The target is a DUF6922 domain-containing protein from the Microgenomates group.

Target sequence: MSNQTLPEYVTKYFWGDDLSQLSLENNESYIVQTILNIGDQQAVKWLLSAVDRSSIINRLPQLKLTPQSANFWNIYLS

Starting nanobody, numbered sequentially along its chain: QVQLVETGGGLVQPGGSLRLSCTASGFSSDLLAMTWYRQAPGKQRELVAVIDLLGEKKNYTDSVRGRFTISRDNTKNMVYLQMNSLKPEDTAVYYCNVFGSNSWGQGTQVTVSS

All structures and binding outcomes here were predicted by a computer model of the interface, not measured.

The first variant put V50L+N59F into the starting nanobody and was predicted to bind far worse. In this parent's CDR2, V50 lay against target Y76, while N59 touched target I75 and hydrogen-bonded to the backbone of I75 and Y76. Phenylalanine cannot form such side-chain bonds, and leucine needs more room than valine. Either could have mattered, but the model found no reliable placement for the variant.

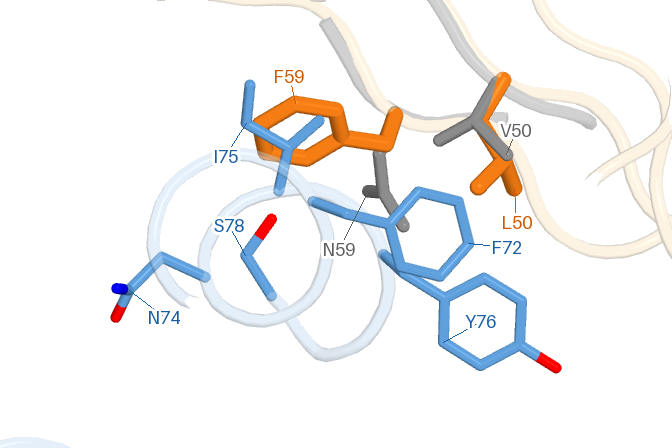
V50L+N59F overlaid on the parent's pose near target I75 and Y76, with old side chains gray, new ones orange and target residues blue. Dashes in these pictures mark polar contacts in a single prediction; the text follows the consensus of the predictions, so the two can differ.

L32N+D52S also made binding much less likely, by the model. L32 in CDR1 had nestled against target Q41, K45 and Y76, and D52 in CDR2 had formed a salt bridge with target R53 and a hydrogen bond with Y76. The new contacts were uncertain, but the pair removed both a hydrophobic surface and a complementary charge.

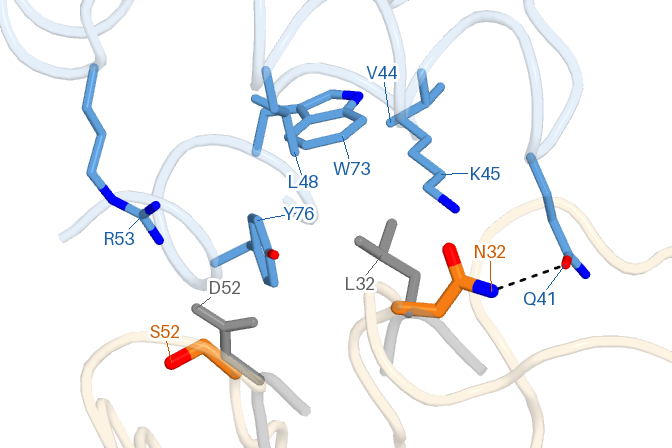
L32N+D52S beside target Q41, K45, R53 and Y76.

With L54M+F99N, predicted binding was far worse. Binder L54 had only grazed target L48 and Y76, whereas F99 in CDR3 had sat among target Q41, V44, F72 and W73. Replacing that ring with a small polar amide seemed the likelier reason that no convincing complex emerged, although the substitutions were not tested separately.

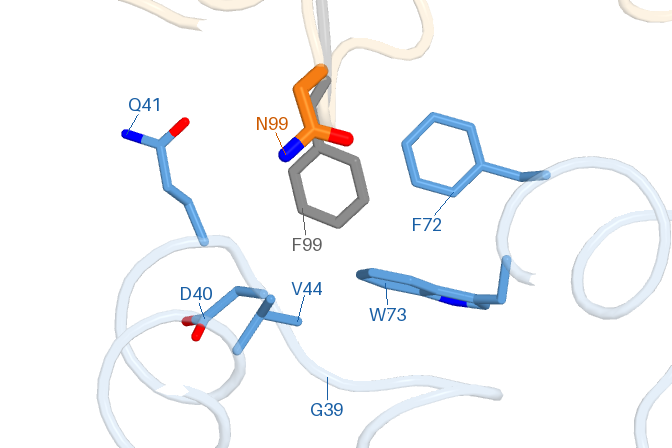
F99N overlaid on the parent's pose among target Q41, V44, F72 and W73.

The S28N+V50R variant was much less likely to bind, by the model, which could not position it with confidence. S28 in CDR1 had no lasting contact to lose. At binder position 50, a long, charged arginine replaced a compact valine against target Y76, where it was probably hard to accommodate.

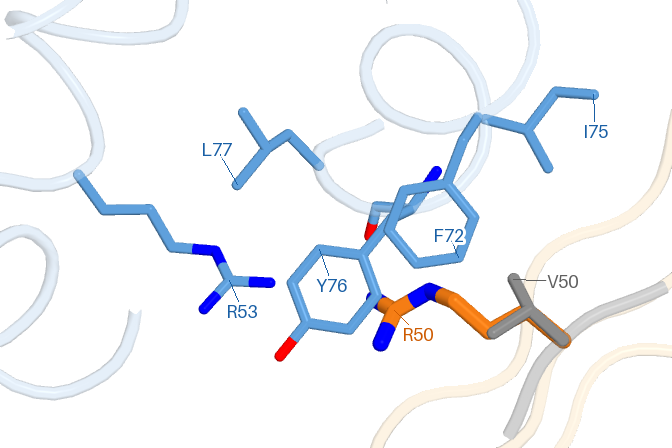
V50R overlaid on the parent's pose near target R53, F72 and Y76.

A33V+D52K was predicted to bind far worse too. Binder A33 and D52 had both rested on target Y76. Valine added bulk there, and lysine put a positive charge where aspartate had paired with target R53. Crowding and repulsion were plausible causes, though there was no dependable structure to check them against.

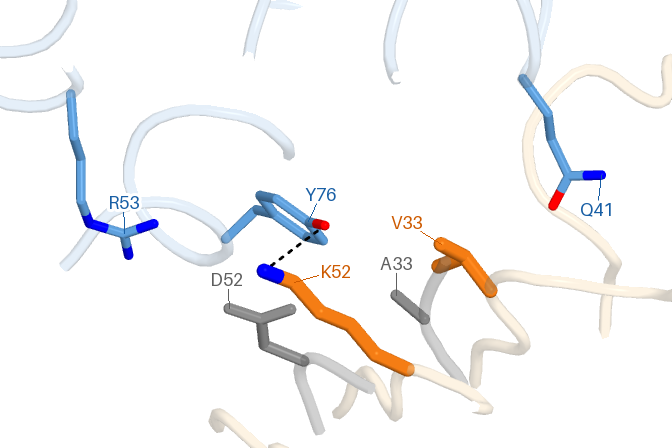
A33V+D52K beside target Q41, R53 and Y76.

Combining L32I+L54Y sharply lowered the modelled likelihood of binding. Isoleucine kept binder position 32 hydrophobic, but it branches closer to the backbone and may have fitted poorly against target Q41, K45 and Y76. Alternatively, tyrosine may have been too large for the marginal contact near target L48. The variant's placement remained unresolved.

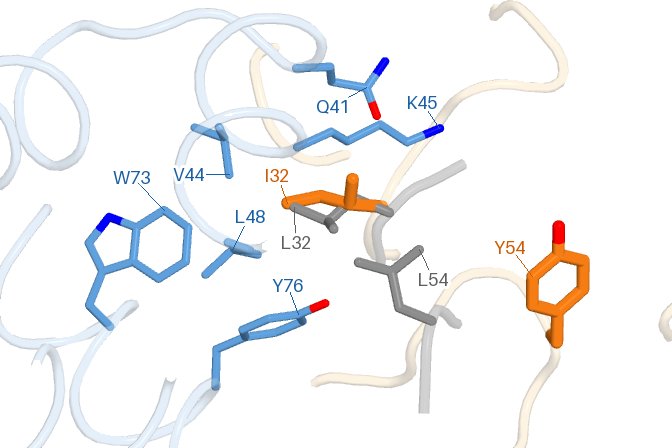
L32I+L54Y near target Q41, K45, L48 and Y76.

For L32Y+D52Y, the prediction was again far worse binding. Both original side chains had touched target Y76, so two bulky rings may have crowded the same patch. The charge that paired with target R53 was also gone, and the model settled on no credible arrangement.

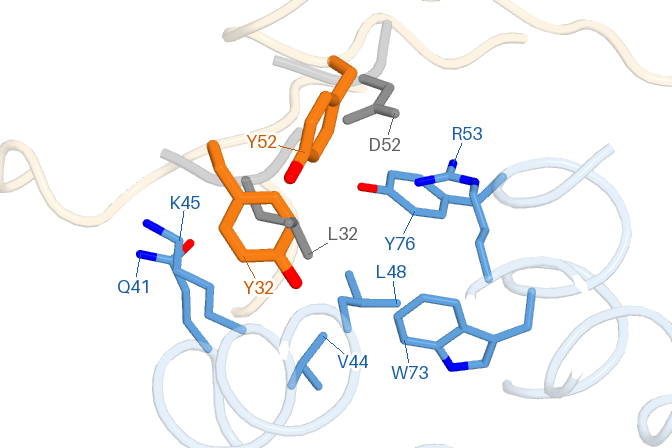
L32Y+D52Y overlaid on the parent's pose near target K45, R53 and Y76.

N59Q+F99L left the nanobody much less likely to bind, by the model. These substitutions were chemically mild, yet no trustworthy complex resulted. Glutamine's extra carbon may have displaced the amide that bonded to the backbone of target I75 and Y76, while leucine lacked the flat aromatic face that had met target F72 and W73.

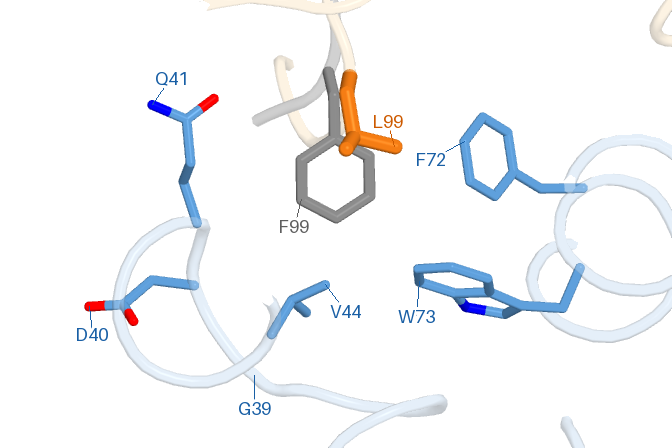
F99L overlaid on the parent's pose among target V44, F72 and W73.

The L32N+F99K variant was predicted to bind far worse. Binder L32 and F99 had provided hydrophobic packing around target Q41 and on nearby aromatic residues. Polar and charged groups are costly to bury without partners, which could explain why the model could not place this variant securely.

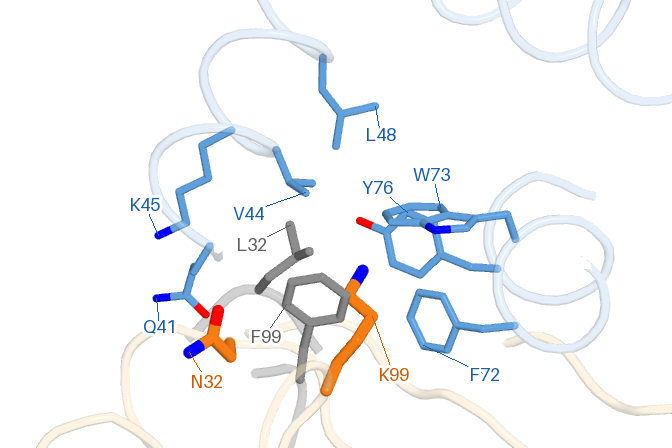
L32N+F99K overlaid on the parent's pose near target Q41, F72, W73 and Y76.

L31F+F99K likewise made predicted binding far worse. L31 in CDR1 had only brushed target Q41 and K45. The new contacts could not be established, but suspicion fell on the loss of binder F99, since every variant that replaced it had fared badly.

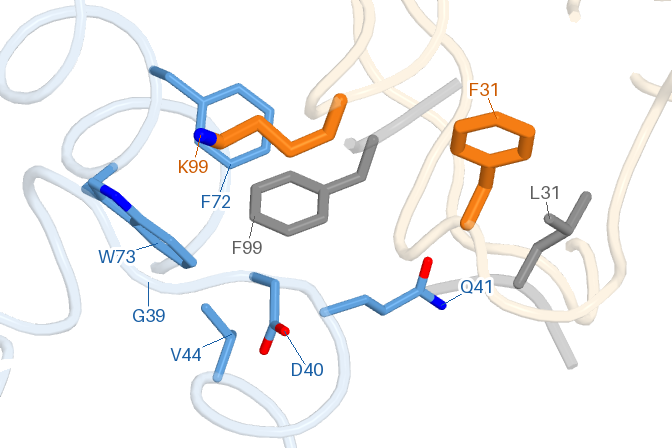
L31F+F99K with target Q41, V44, F72 and W73.

L31Y+G100R was predicted to bind better and became the parent. Binder Y31 packed against target Q41, which leucine had hardly reached. In CDR3, where glycine had made no persistent contact, R100 hydrogen-bonded to the backbone of target L36 and G39 and leaned on I38. Arginine's long reach and multiple donors suit exposed backbone carbonyls. Elsewhere, binder T35 and V50 gained contact with target F72, and binder L32 with target W73, while binder L32 and F99 stopped packing against target Q41. Either substitution, or both, could have produced the gain.

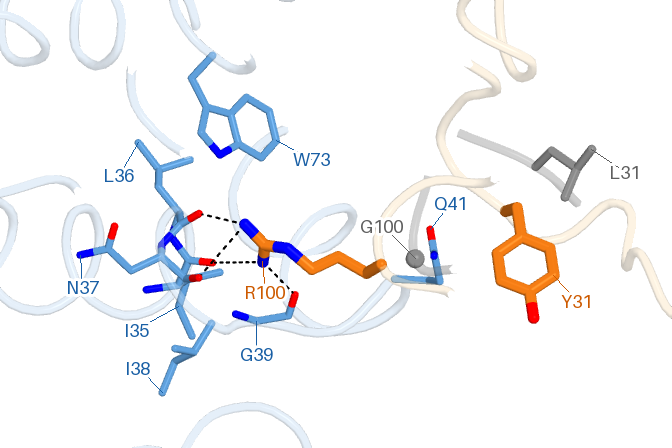
L31Y+G100R beside target L36, I38, G39 and Q41.

R100G+S101N was about as likely to bind as the new parent, by the model, and was not kept. Restoring glycine removed the arginine's contacts, and binder position 101 engaged the target with neither serine nor asparagine. Binder T35 and V50 lost contact with target F72, and binder F99 traded a backbone hydrogen bond to target Q41 for packing. The unchanged outcome suggested that R100 was dispensable here and that Y31 had contributed to the earlier gain, unless N101 compensated indirectly.

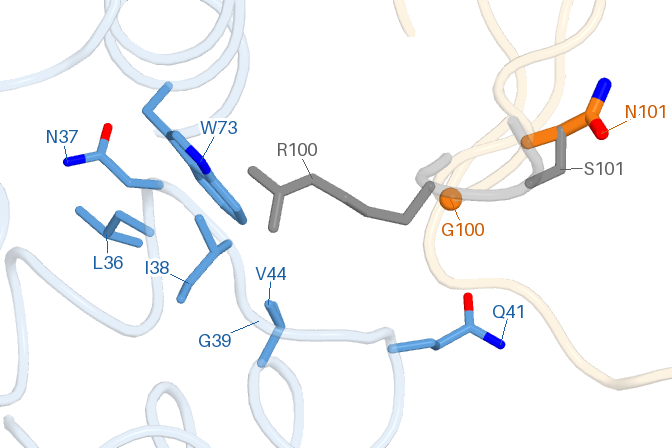
R100G+S101N near target L36, I38 and G39.

With L32Y+N59W, binding was predicted to be far worse. In the parent, L32 lay against target W73 and Y76, and N59 touched target I75 and bonded to the backbone of Y76. The model offered no firm pose, perhaps because large rings overfilled these sites or because the amide was lost.

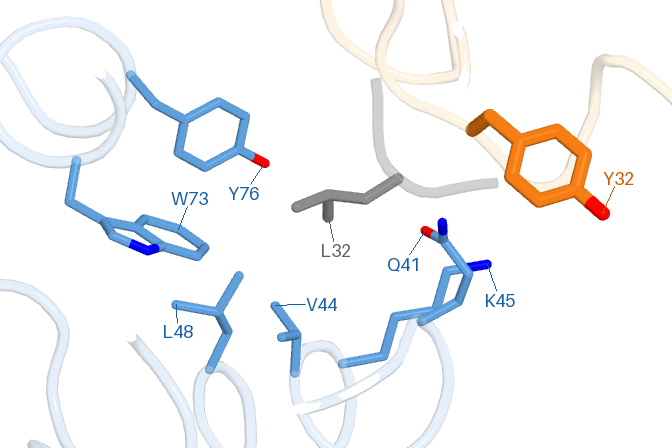
L32Y overlaid on the parent's pose near target Q41, W73 and Y76.

Y31T+G55S made binding more likely, by the model, and was carried forward alongside R100. Binder T31 still packed against target Q41, so that contact did not require a ring. Position 55 in CDR2 had no stable target contact before or after. Binder F99 regained its packing against target Q41, while binder A33 lost contact with target Y76. These small shifts did not clearly explain the improvement.

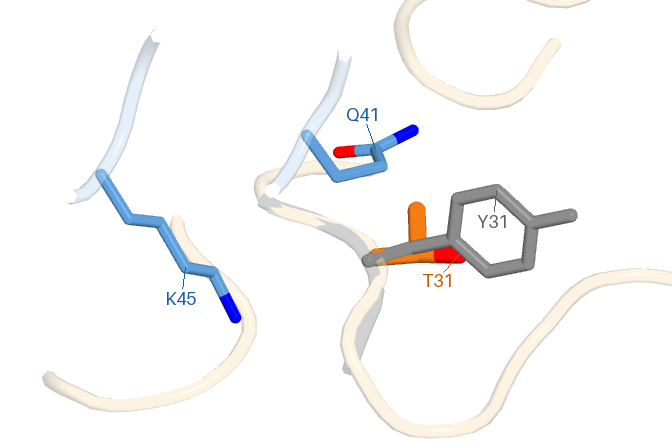
Y31T beside target Q41 and K45.

D30N+T31V left predicted binding essentially unchanged, so the parent was retained. Binder N30 kept the backbone hydrogen bond to target K45 and added contact with Q41, which binder V31 touched just as threonine had. Binder R100 gained packing against target I38, while binder F99 lost its packing against target Q41. Neither the aspartate's charge nor the threonine's hydroxyl appeared essential.

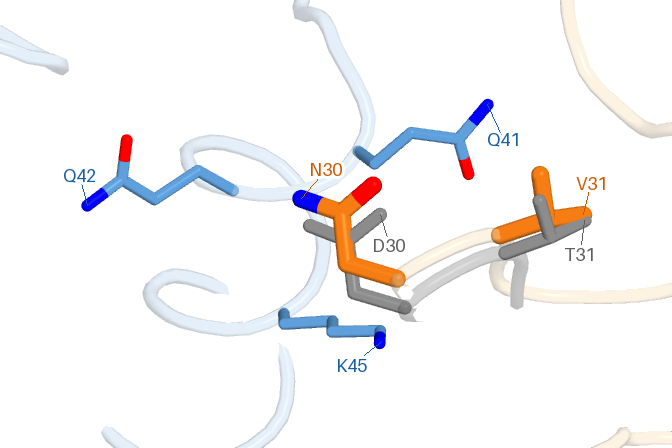
D30N+T31V near target Q41, Q42 and K45.

The D52Y+R100W variant was predicted to bind far worse. Binder Y52 lay on target Y76 and bonded to its backbone, replacing the aspartate's hydrogen bond to that residue. Binder W100 kept a bond to the backbone of target G39 and touched D40 and F72, but lost the arginine's bonds to target I35 and L36. Binder D30 gained a salt bridge with target K45, and binder N59 added bonds to the target backbone. However, binder L32 lost target W73 and Y76, and binder T35 lost target F72. The new contacts apparently could not offset this disturbed aromatic packing.

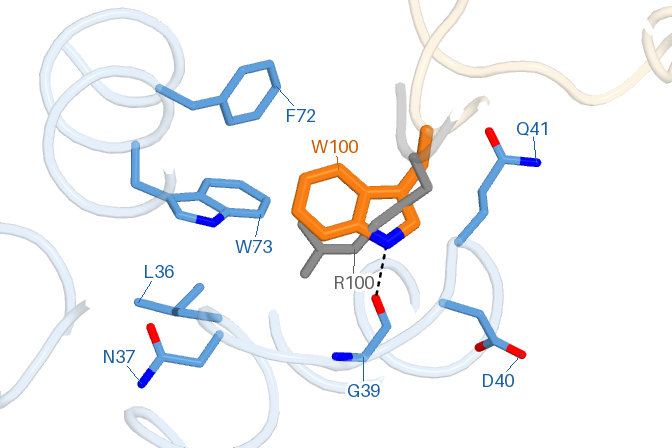
R100W near target L36, G39, D40 and F72.

The best design overall carried L31T+G55S+G100R and was predicted to bind far better than the starting nanobody, with a confidently modelled interface.

Final sequence: QVQLVETGGGLVQPGGSLRLSCTASGFSSDTLAMTWYRQAPGKQRELVAVIDLLSEKKNYTDSVRGRFTISRDNTKNMVYLQMNSLKPEDTAVYYCNVFRSNSWGQGTQVTVSS

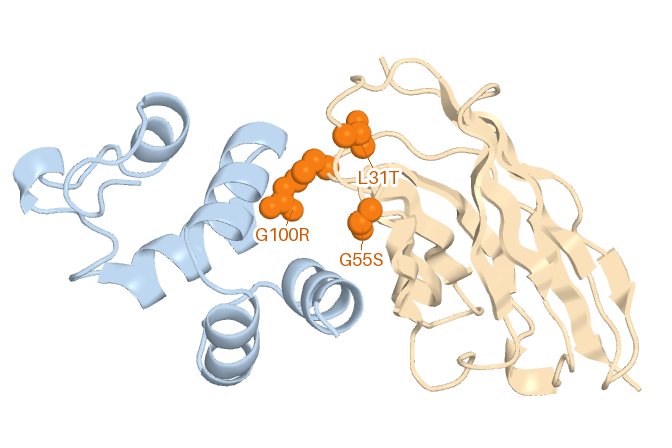
The final complex, with the target pale blue, the binder pale orange and side chains that differ from the start as orange spheres.

The predictions favored a binder that fitted closely against target F72, W73, I75 and Y76 and the neighboring Q41 and V44. On the nanobody, this meant an aromatic F99, leucines at 32 and 47, and compact side chains at 35 and 50. Around them, short polar D52 and N59 supplied hydrogen bonds to target Y76, and a long donor, binder R100, reached the backbone of target I35, L36 and G39, although its own benefit remained unproven.

Binder position 31 was more permissive, with tyrosine, threonine and valine all packing against target Q41. The model disfavored variants that replaced F99, altered the shape or polarity of L32, enlarged V50 or N59, or removed the acidic D52. Because substitutions always came in pairs, these cautions reflected recurring patterns rather than isolated effects.